# Side-chain swaps in a nanobody against a YolD-like protein

The site on this YolD-like protein from Paenibacillus larvae poses a problem of mixed chemistry. Its helices and strands place isoleucines among lysines, arginines and glutamates, so a binder must cover nonpolar surface while leaving each charge either a partner or access to water. The binder here is a nanobody, examined as a ranked series of variants. All structures and binding effects below are computed predictions, and none has been measured.

Target sequence: MDKNKDQTDHFFESTALTPELTKQILDKLQFEKLRRKKAIVTLHDQGLMHKAITESYRIHRPITLLIRLQTGETAEITGVVTGINQVLERIRMLHLNGMEWVPKDRIIGIKMELIS

Starting nanobody: EVQLVESGGGVVQPGGSLRLSCAASGFTFSDHSMYWYRQAAGIERELIAAILTDGYIFYVDSVKGRFTISRDNSENTMYLQMNSLRAEDTGLYYCATDELRGFFGLRFYWGQGTLVTVSS

Backbone model:
């Protein structure tokens, strides 16, 4: 079966979060929180940020979003992307303190650890 | 046109090894992260390993330590070395890649799959 002919766009996708998968993701986030970090790169290019978001969704790679607050201040959310809603233009983040949707227009950068 | 062609599947005994290959064409291979999925009868297709463009590698726990993903960008080919195979590894193995479409859009491309059967 040639799956490449079925090139349909997905408007809303989410990870089916079983208790086992949720535990795996949260354990990974806890480990990353405690581990000494290597060099960090911050992505500002829209294409690179979208790639990082889709890869986090696909393989549960932790990323840190840099978010502009309504006050104009910057905040950080470190977690794994568990949902993408193209219609509402927002992504869902699972992090140690819960799960939340983040609108695209609030995301001004993404921090990632460099791979040596 | 994106094309992914898997090869290397076959029948092996438990404890045996297989090396799968995924030949890619129709896109700039080095710019794309690559994935291995598998599908056993009656089960949804599951991601088992990934290799990203920056060298980040992911494995699900059930294959960690037994399977090794790699890529050769000069040959547009991804590999999966499968060692210490178990009956539960039986299934159809797909290579895959994705492409951003629109705003946060995801488009996923699949190969036809290669069958791995682990039986005594």
């Amino acid at each position: 079966m040639d799956k490449n002919k079925d090139q349909t766009d997905h408007f809303f996708e989410s990870t089916a979060l079983t208790p086992e998968l949720t535990k795996q993701i949260l354990d990974k986030l806890q480990f990353e929180k405690l581990r000494r970090k290597k060099a960090i790169v911050t992505l500002h290019d829209q294409g690179l940020m979208h790639k990082a978001i889709t890869e986090s969704y696909r393989i549960h790679r932790p990323i840190t979003l840099l978010i502009r607050l309504q006050t104009g201040e910057t905040a950080e959310i470190t977690g794994v992307v568990t949902g993408i809603n193209q219609v509402l233009e927002r992504i869902r983040m699972l992090h140690l303190n819960g799960m939340e949707w983040v609108p695209k227009d609030r995301i001004i950068g993404i921090k990632m650890e460099l791979i040596s | 046109e994106v094309q992914l062609v898997e090869s290397g599947g076959g029948v092996v005994q438990p404890g045996g090894s297989l090396r799968l290959s995924c030949a890619a064409s129709g896109f700039t291979f080095s710019d794309h992260s690559m994935y291995w999925y598998r599908q056993a009868a009656g089960i949804e297709r599951e991601l088992i390993a990934a290799i990203l463009t920056d060298g980040y590698i992911f494995y699900v726990d059930s294959v960690k330590g037994r399977f090794t993903i790699s890529r050769d960008n000069s040959e547009n080919t991804m590999y999966l070395q499968m060692n210490s195979l178990r009956a539960e590894d039986t299934g159809l193995y797909y290579c895959a890649t994705d492409e951003l479409r629109g705003f946060f859009g995801l488009r996923f491309y699949w190969g036809q799959g290669t069958l791995v059967t682990v039986s005594s």

Numbering is sequential along each chain and follows no antibody scheme. Target residues are labelled as such, and all others belong to the binder. Each step makes several swaps in the template, the best design so far, and is judged against it.

1. With Y56->Q, D98->E and L106->W introduced, predicted affinity falls sharply, and the starting design remains the template. There, Y56 in CDR2 rests on target I59 and R61, while in CDR3 D98 forms a salt bridge with target R58 and L106 covers target T54. The variant has no reliable placement. Glutamate keeps the charge, but its longer reach, the lost tyrosine ring or the bulky tryptophan could each spoil the fit.

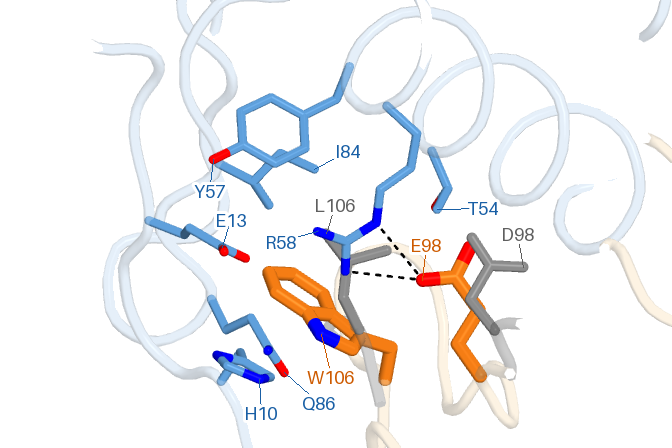
L106->W and D98->E near target T54, Y57 and R58, with old side chains gray, new ones orange and target residues blue. In every panel, a dashed line is a polar contact in that particular model; the text goes by what most predictions agree on, which may be fewer bonds.

2. Per the model, L52->I, L100->F and Y109->P severely impair recognition of the target, and they are dropped. L52 normally lies against target E55, I59 and R61, L100 meets target H50, and Y109 only grazes target N4. No dependable complex emerges. Both leucine swaps preserve hydrophobicity but change shape, and proline may distort the base of CDR3.

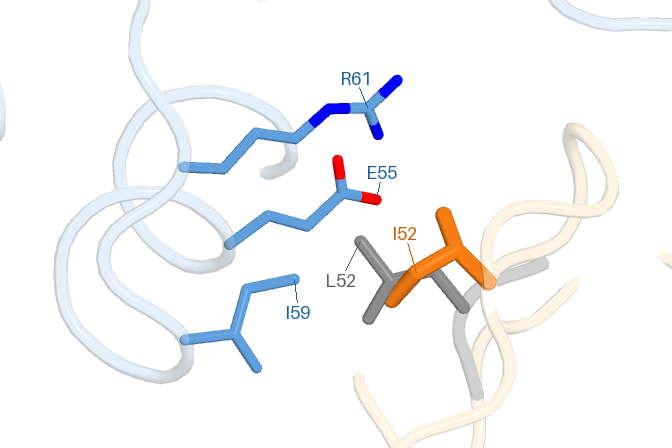
L52->I beside target E55, I59 and R61.

3. With S33->W and R107->S, computed affinity drops steeply, so the template stands. S33 in CDR1 hydrogen-bonds to target E55, and R107 leans on target Q7. The new contacts are uncertain, but tryptophan removes the serine hydroxyl and demands far more room.

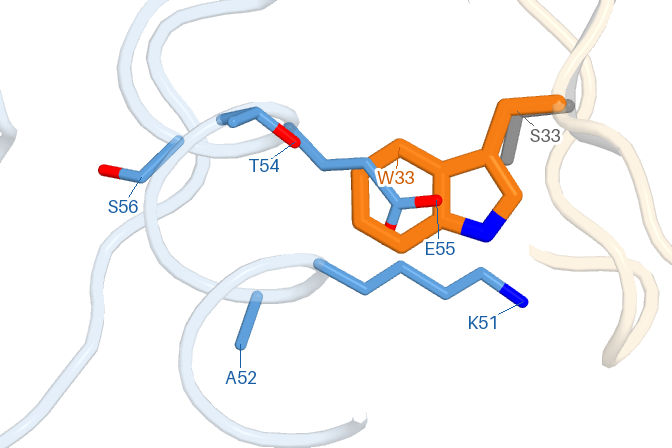
S33->W near target K51, T54 and E55, with the variant laid onto the template's pose.

4. With D31->I, F103->T and F104->I installed, the nanobody is expected to be a roughly equivalent binder, and the template is retained. Position 31 loses a marginal contact with target K51. F103 gives up packing against target E89 and K104, and threonine merely brushes target Q46 and H50. F104 covers target H50, I53, I84, I91 and K104, whereas I104 makes a backbone hydrogen bond to target H50. That bond and a new one from Y35 to target R58 may offset the lost aromatic packing.

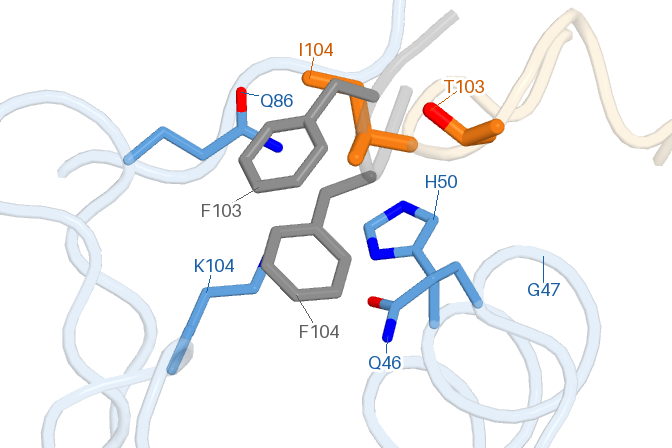
F104->I and F103->T near target Q46, H50 and K104, with the old binder laid onto the new pose.

5. In brief, the prediction for D54->L with F108->Y is much worse, and neither is kept. D54 pairs with target R61, and F108 lies against target R58. The model cannot settle on a position for the variant. Leucine necessarily forfeits the salt bridge, a plausible cost, although the added tyrosine hydroxyl may contribute.

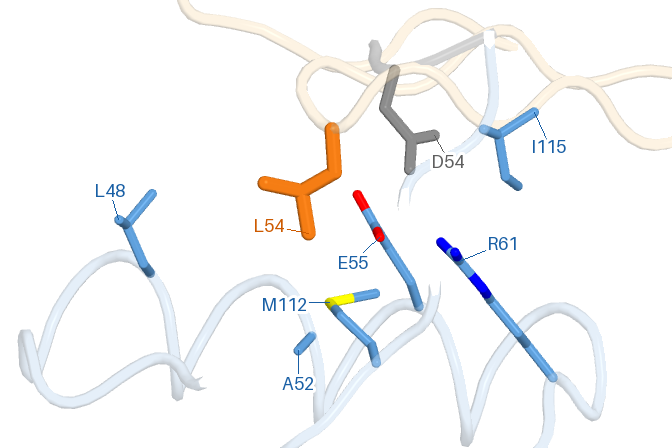
D54->L near target E55, R61 and I115.

6. Once S33->Y and R101->H are introduced, modelled affinity falls far below that of the template, which stays. R101 only skims target Q7 and Q86, so suspicion rests more on S33 and its hydrogen bond to target E55. No trustworthy geometry is available, but tyrosine carries its hydroxyl much farther from the backbone than serine does.

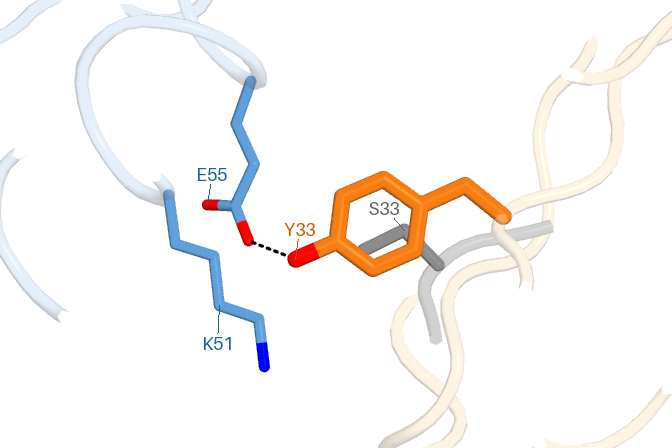
S33->Y beside target K51 and E55.

7. The model indicates that D98->N and F103->L greatly weaken recognition, and both are discarded. D98 pairs with target R58, while F103 contacts target E89 and K104. The variant's binding mode is unresolved. Asparagine resembles aspartate in shape but is neutral, which makes the lost charge pair a reasonable explanation.

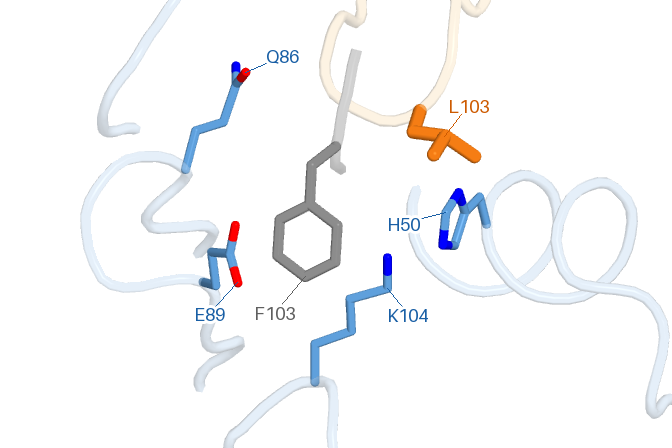
F103->L near target H50, E89 and K104, with the variant laid onto the template's pose.

8. With L52->E and Y56->Q, predicted affinity plunges, leaving the template unchanged. Both original residues cover target I59 and R61, and L52 also meets target E55. Their replacements cannot be placed with confidence. Polar groups probably cover the isoleucine poorly, and the new glutamate could repel target E55.

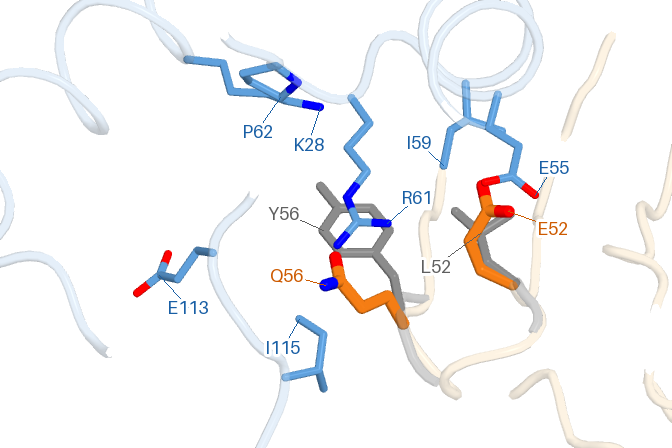
Y56->Q and L52->E near target E55, I59 and R61, with the variant laid onto the template's pose.

9. With Y56->Q and F103->D installed, the nanobody is expected to be a far inferior binder, and the pair is set aside. One ring is removed from target I59 and R61 and another from target E89 and K104, and no clear pose remains. Lost packing or an acid near target E89 might be responsible.

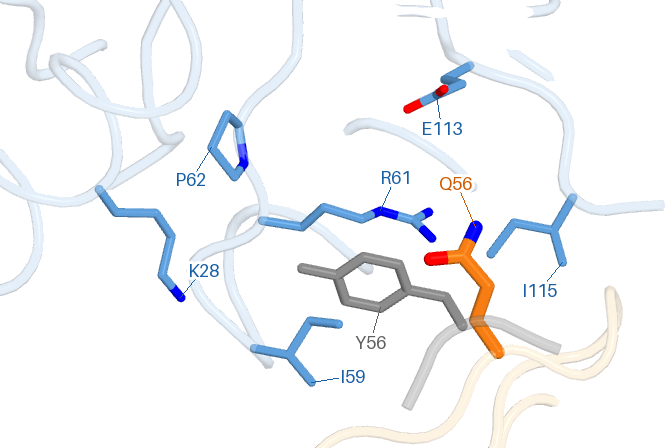
Y56->Q near target I59, R61 and I115.

10. The computed verdict on S33->H with L106->V is much worse, so the template holds. The bond from S33 to target E55 and the packing of L106 against target T54 have no dependable counterparts in the variant. Histidine is another ring in a serine's place, and valine may be too short to reach the threonine.

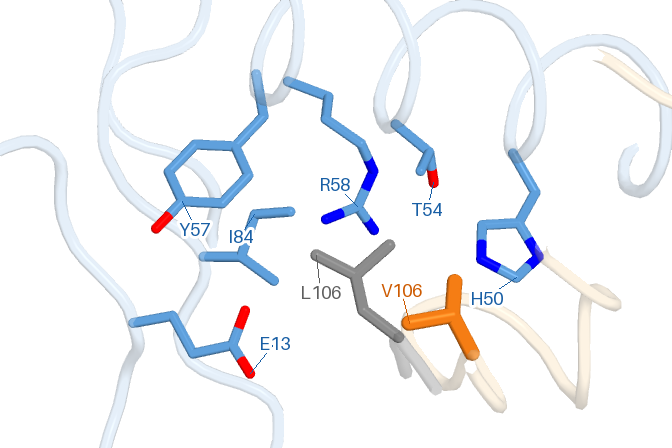
L106->V near target T54, Y57 and R58.

11. With A50->V and L106->K introduced, predicted affinity declines heavily, and neither swap carries forward. A50 lies just at the edge of target I59, and L106 covers target T54. Without a credible new complex, the cause is conjecture: valine may crowd its neighbors, or lysine may bring a charge into a sheltered contact.

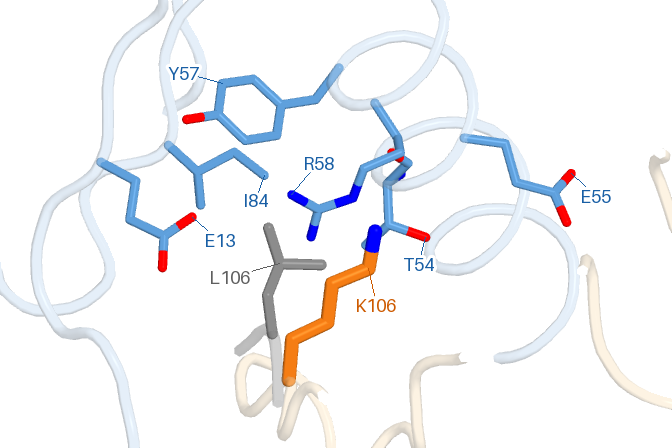
L106->K near target T54, Y57 and R58, with the variant laid onto the template's pose.

12. According to the model, S33->Y and F104->L strongly impair recognition, and the template is kept. They alter the residue bonded to target E55 and the one covering target I53, I84 and I91, leaving the placement uncertain. Since step 4 tolerates an aliphatic residue at 104, tyrosine at 33 is the likelier cause.

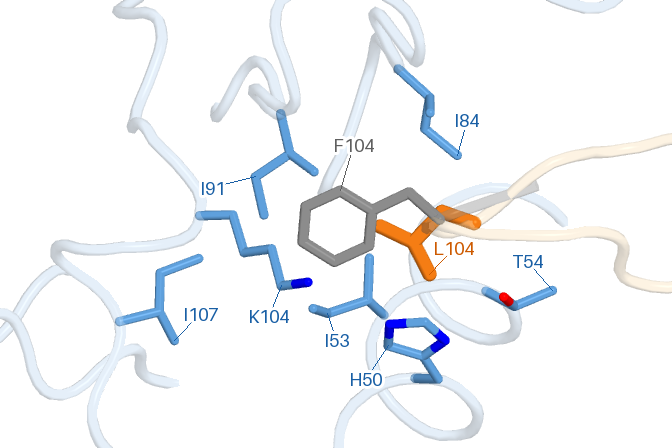
F104->L among target H50, I53, I84 and I91.

13. With L52->G and F103->W, computed affinity stays about where it was, and the template does not change. Glycine retains only faint contact with target E55 and I59, but A50 now meets target I59, and D54 touches target I115 and hydrogen-bonds to its backbone. W103 keeps target K104 and exchanges target E89 for target H50 and I53. These gains may compensate for the missing leucine.

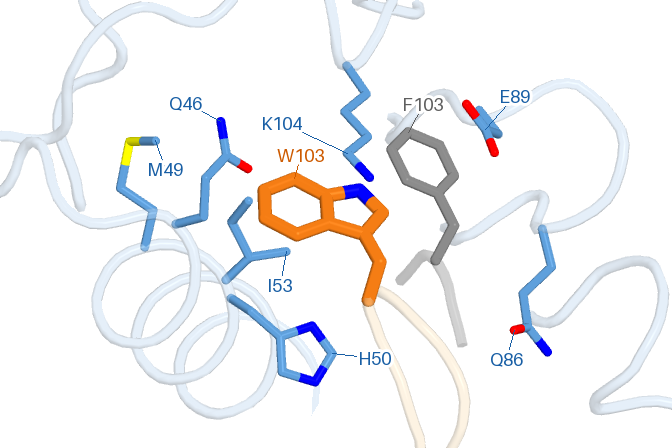
F103->W near target H50, I53, E89 and K104.

14. With F103->S and F108->T installed, the nanobody is predicted to be a superior binder and becomes the template. S103 leaves target E89 but stays against target K104, now with a hydrogen bond, and its backbone bonds to target H50. T108 replaces ring packing against target R58 with a hydrogen bond. Nearby, F104 trades target H50 for target E89, and the G105 backbone bonds to target H50. Small hydroxyl groups appear able to satisfy these basic partners, though the two swaps cannot be credited separately.

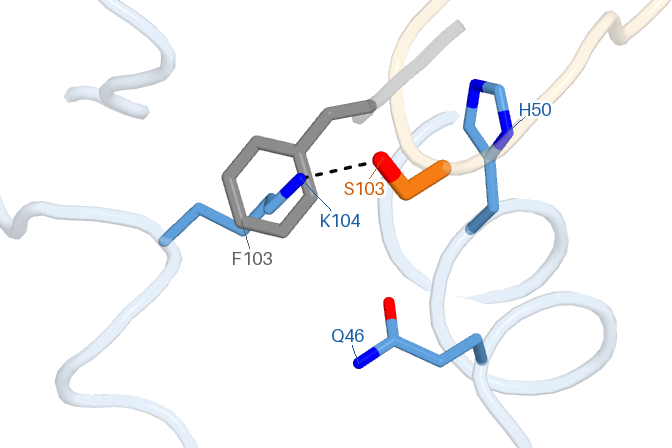
F103->S near target Q46, H50 and K104, with the old binder laid onto the new pose.

15. In a word, the prediction for F58->Y, S103->W and F104->L is better, and all three enter the template. Y58 rests on target I59 as F58 did. W103 surrenders the serine's hydrogen bonds but spreads over target H50, Q86, E89, R90, I91 and K104, with a backbone bond to target Q86. L104 keeps target I53 and shifts from target E89, I91 and K104 to target H50, T54 and I84. S33 gains a bond to target K51, while G105 loses its bond to target H50. Broader packing plausibly outweighs the lost bonds.

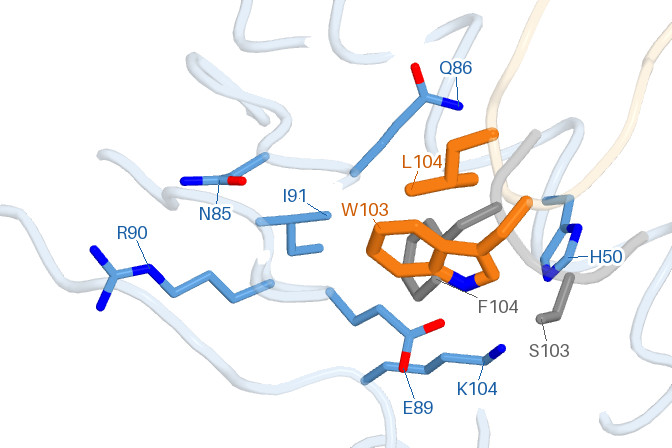
F104->L and S103->W near target H50, Q86, E89, I91 and K104.

16. With D98->V, R101->Y and W103->N introduced, modelled affinity falls drastically, and the step 15 template stands. R101 has no consistent contact to lose, but valine cannot form the salt bridge to target R58, and asparagine offers much less surface than the tryptophan lying across target H50, I91 and K104. Either loss could explain why the variant finds no convincing pose.

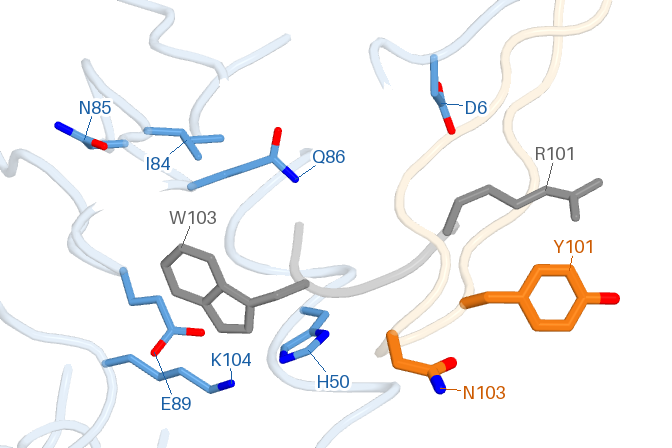
W103->N and R101->Y near target H50, Q86 and K104, with the variant laid onto the template's pose.

17. Per the model, G55->R and D98->N impair recognition, and they are not adopted. Position 55 only grazes target I115 before and after. N98 makes scant contact with target R58 where aspartate formed a salt bridge, and T108 also loses its hydrogen bond to that arginine. This suggests that the charge on D98 holds target R58 in place for both partners.

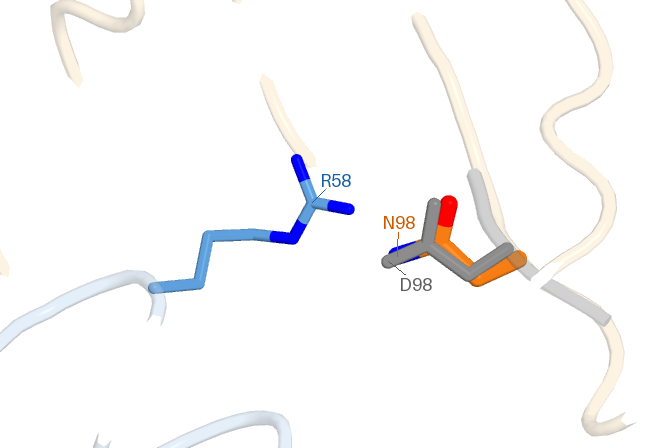
D98->N beside target R58.

18. With L104->F and L106->I, predicted affinity rises, and both swaps are kept. F104 retains target I84 but leaves target H50, I53 and T54 for target Q86, E89, R90, I91 and K104. I106 covers target T54 as leucine did. W103 gains packing against target Q46, giving up its packing against target H50 and its bond to target Q86. The G102 backbone now bonds to target Q46 and H50, while S33 loses its bond to target K51. The return of phenylalanine suggests that the best residue at 104 depends on its neighbors.

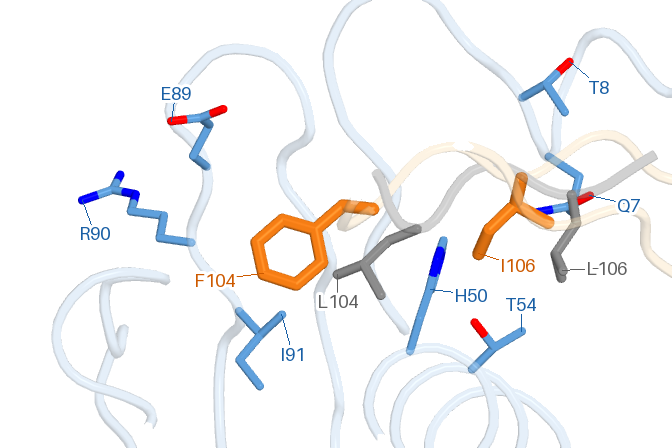
L104->F and L106->I near target H50, T54, E89, R90 and I91.

The step 18 design is the best overall and is predicted to bind far better than the start. Its net swaps are F58->Y, F103->W, L106->I and F108->T.

Final nanobody: EVQLVESGGGVVQPGGSLRLSCAASGFTFSDHSMYWYRQAAGIERELIAAILTDGYIYYVDSVKGRFTISRDNSENTMYLQMNSLRAEDTGLYYCATDELRGWFGIRTYWGQGTLVTVSS

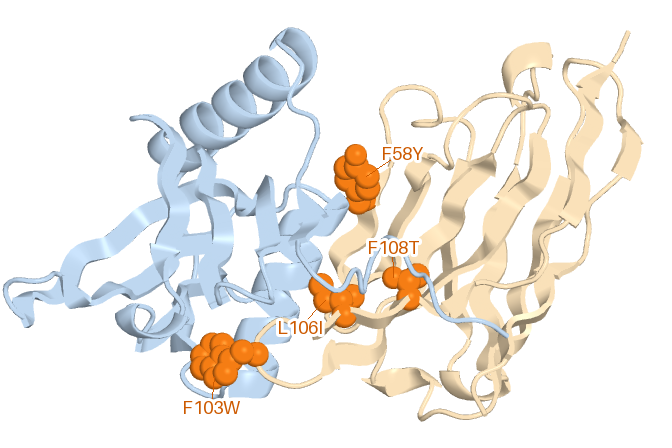
The whole final complex, with the target pale blue, the binder pale orange and side chains that differ from the start as orange spheres.

The predictions favor a binder that answers the target's charges with short polar side chains: D98 and T108 for target R58, D54 for target R61, and S33 for target E55. Around these they favor nonpolar cover, with L52, Y56 and Y58 over target I59, and L100 and I106 over target T54.

The tip of CDR3 accepts several solutions. The preferred one sets W103 against target Q46, M49 and K104, lays F104 across target I84 and I91, and offers backbone hydrogen bonds to target H50.

The predictions disfavor rings at 33, replacement of either aspartate, glutamine at 56, and charges at 52 or 106. Because every swap is made alongside others, these are inferences, best supported at 33, 56 and 98, where the losses recur in different combinations.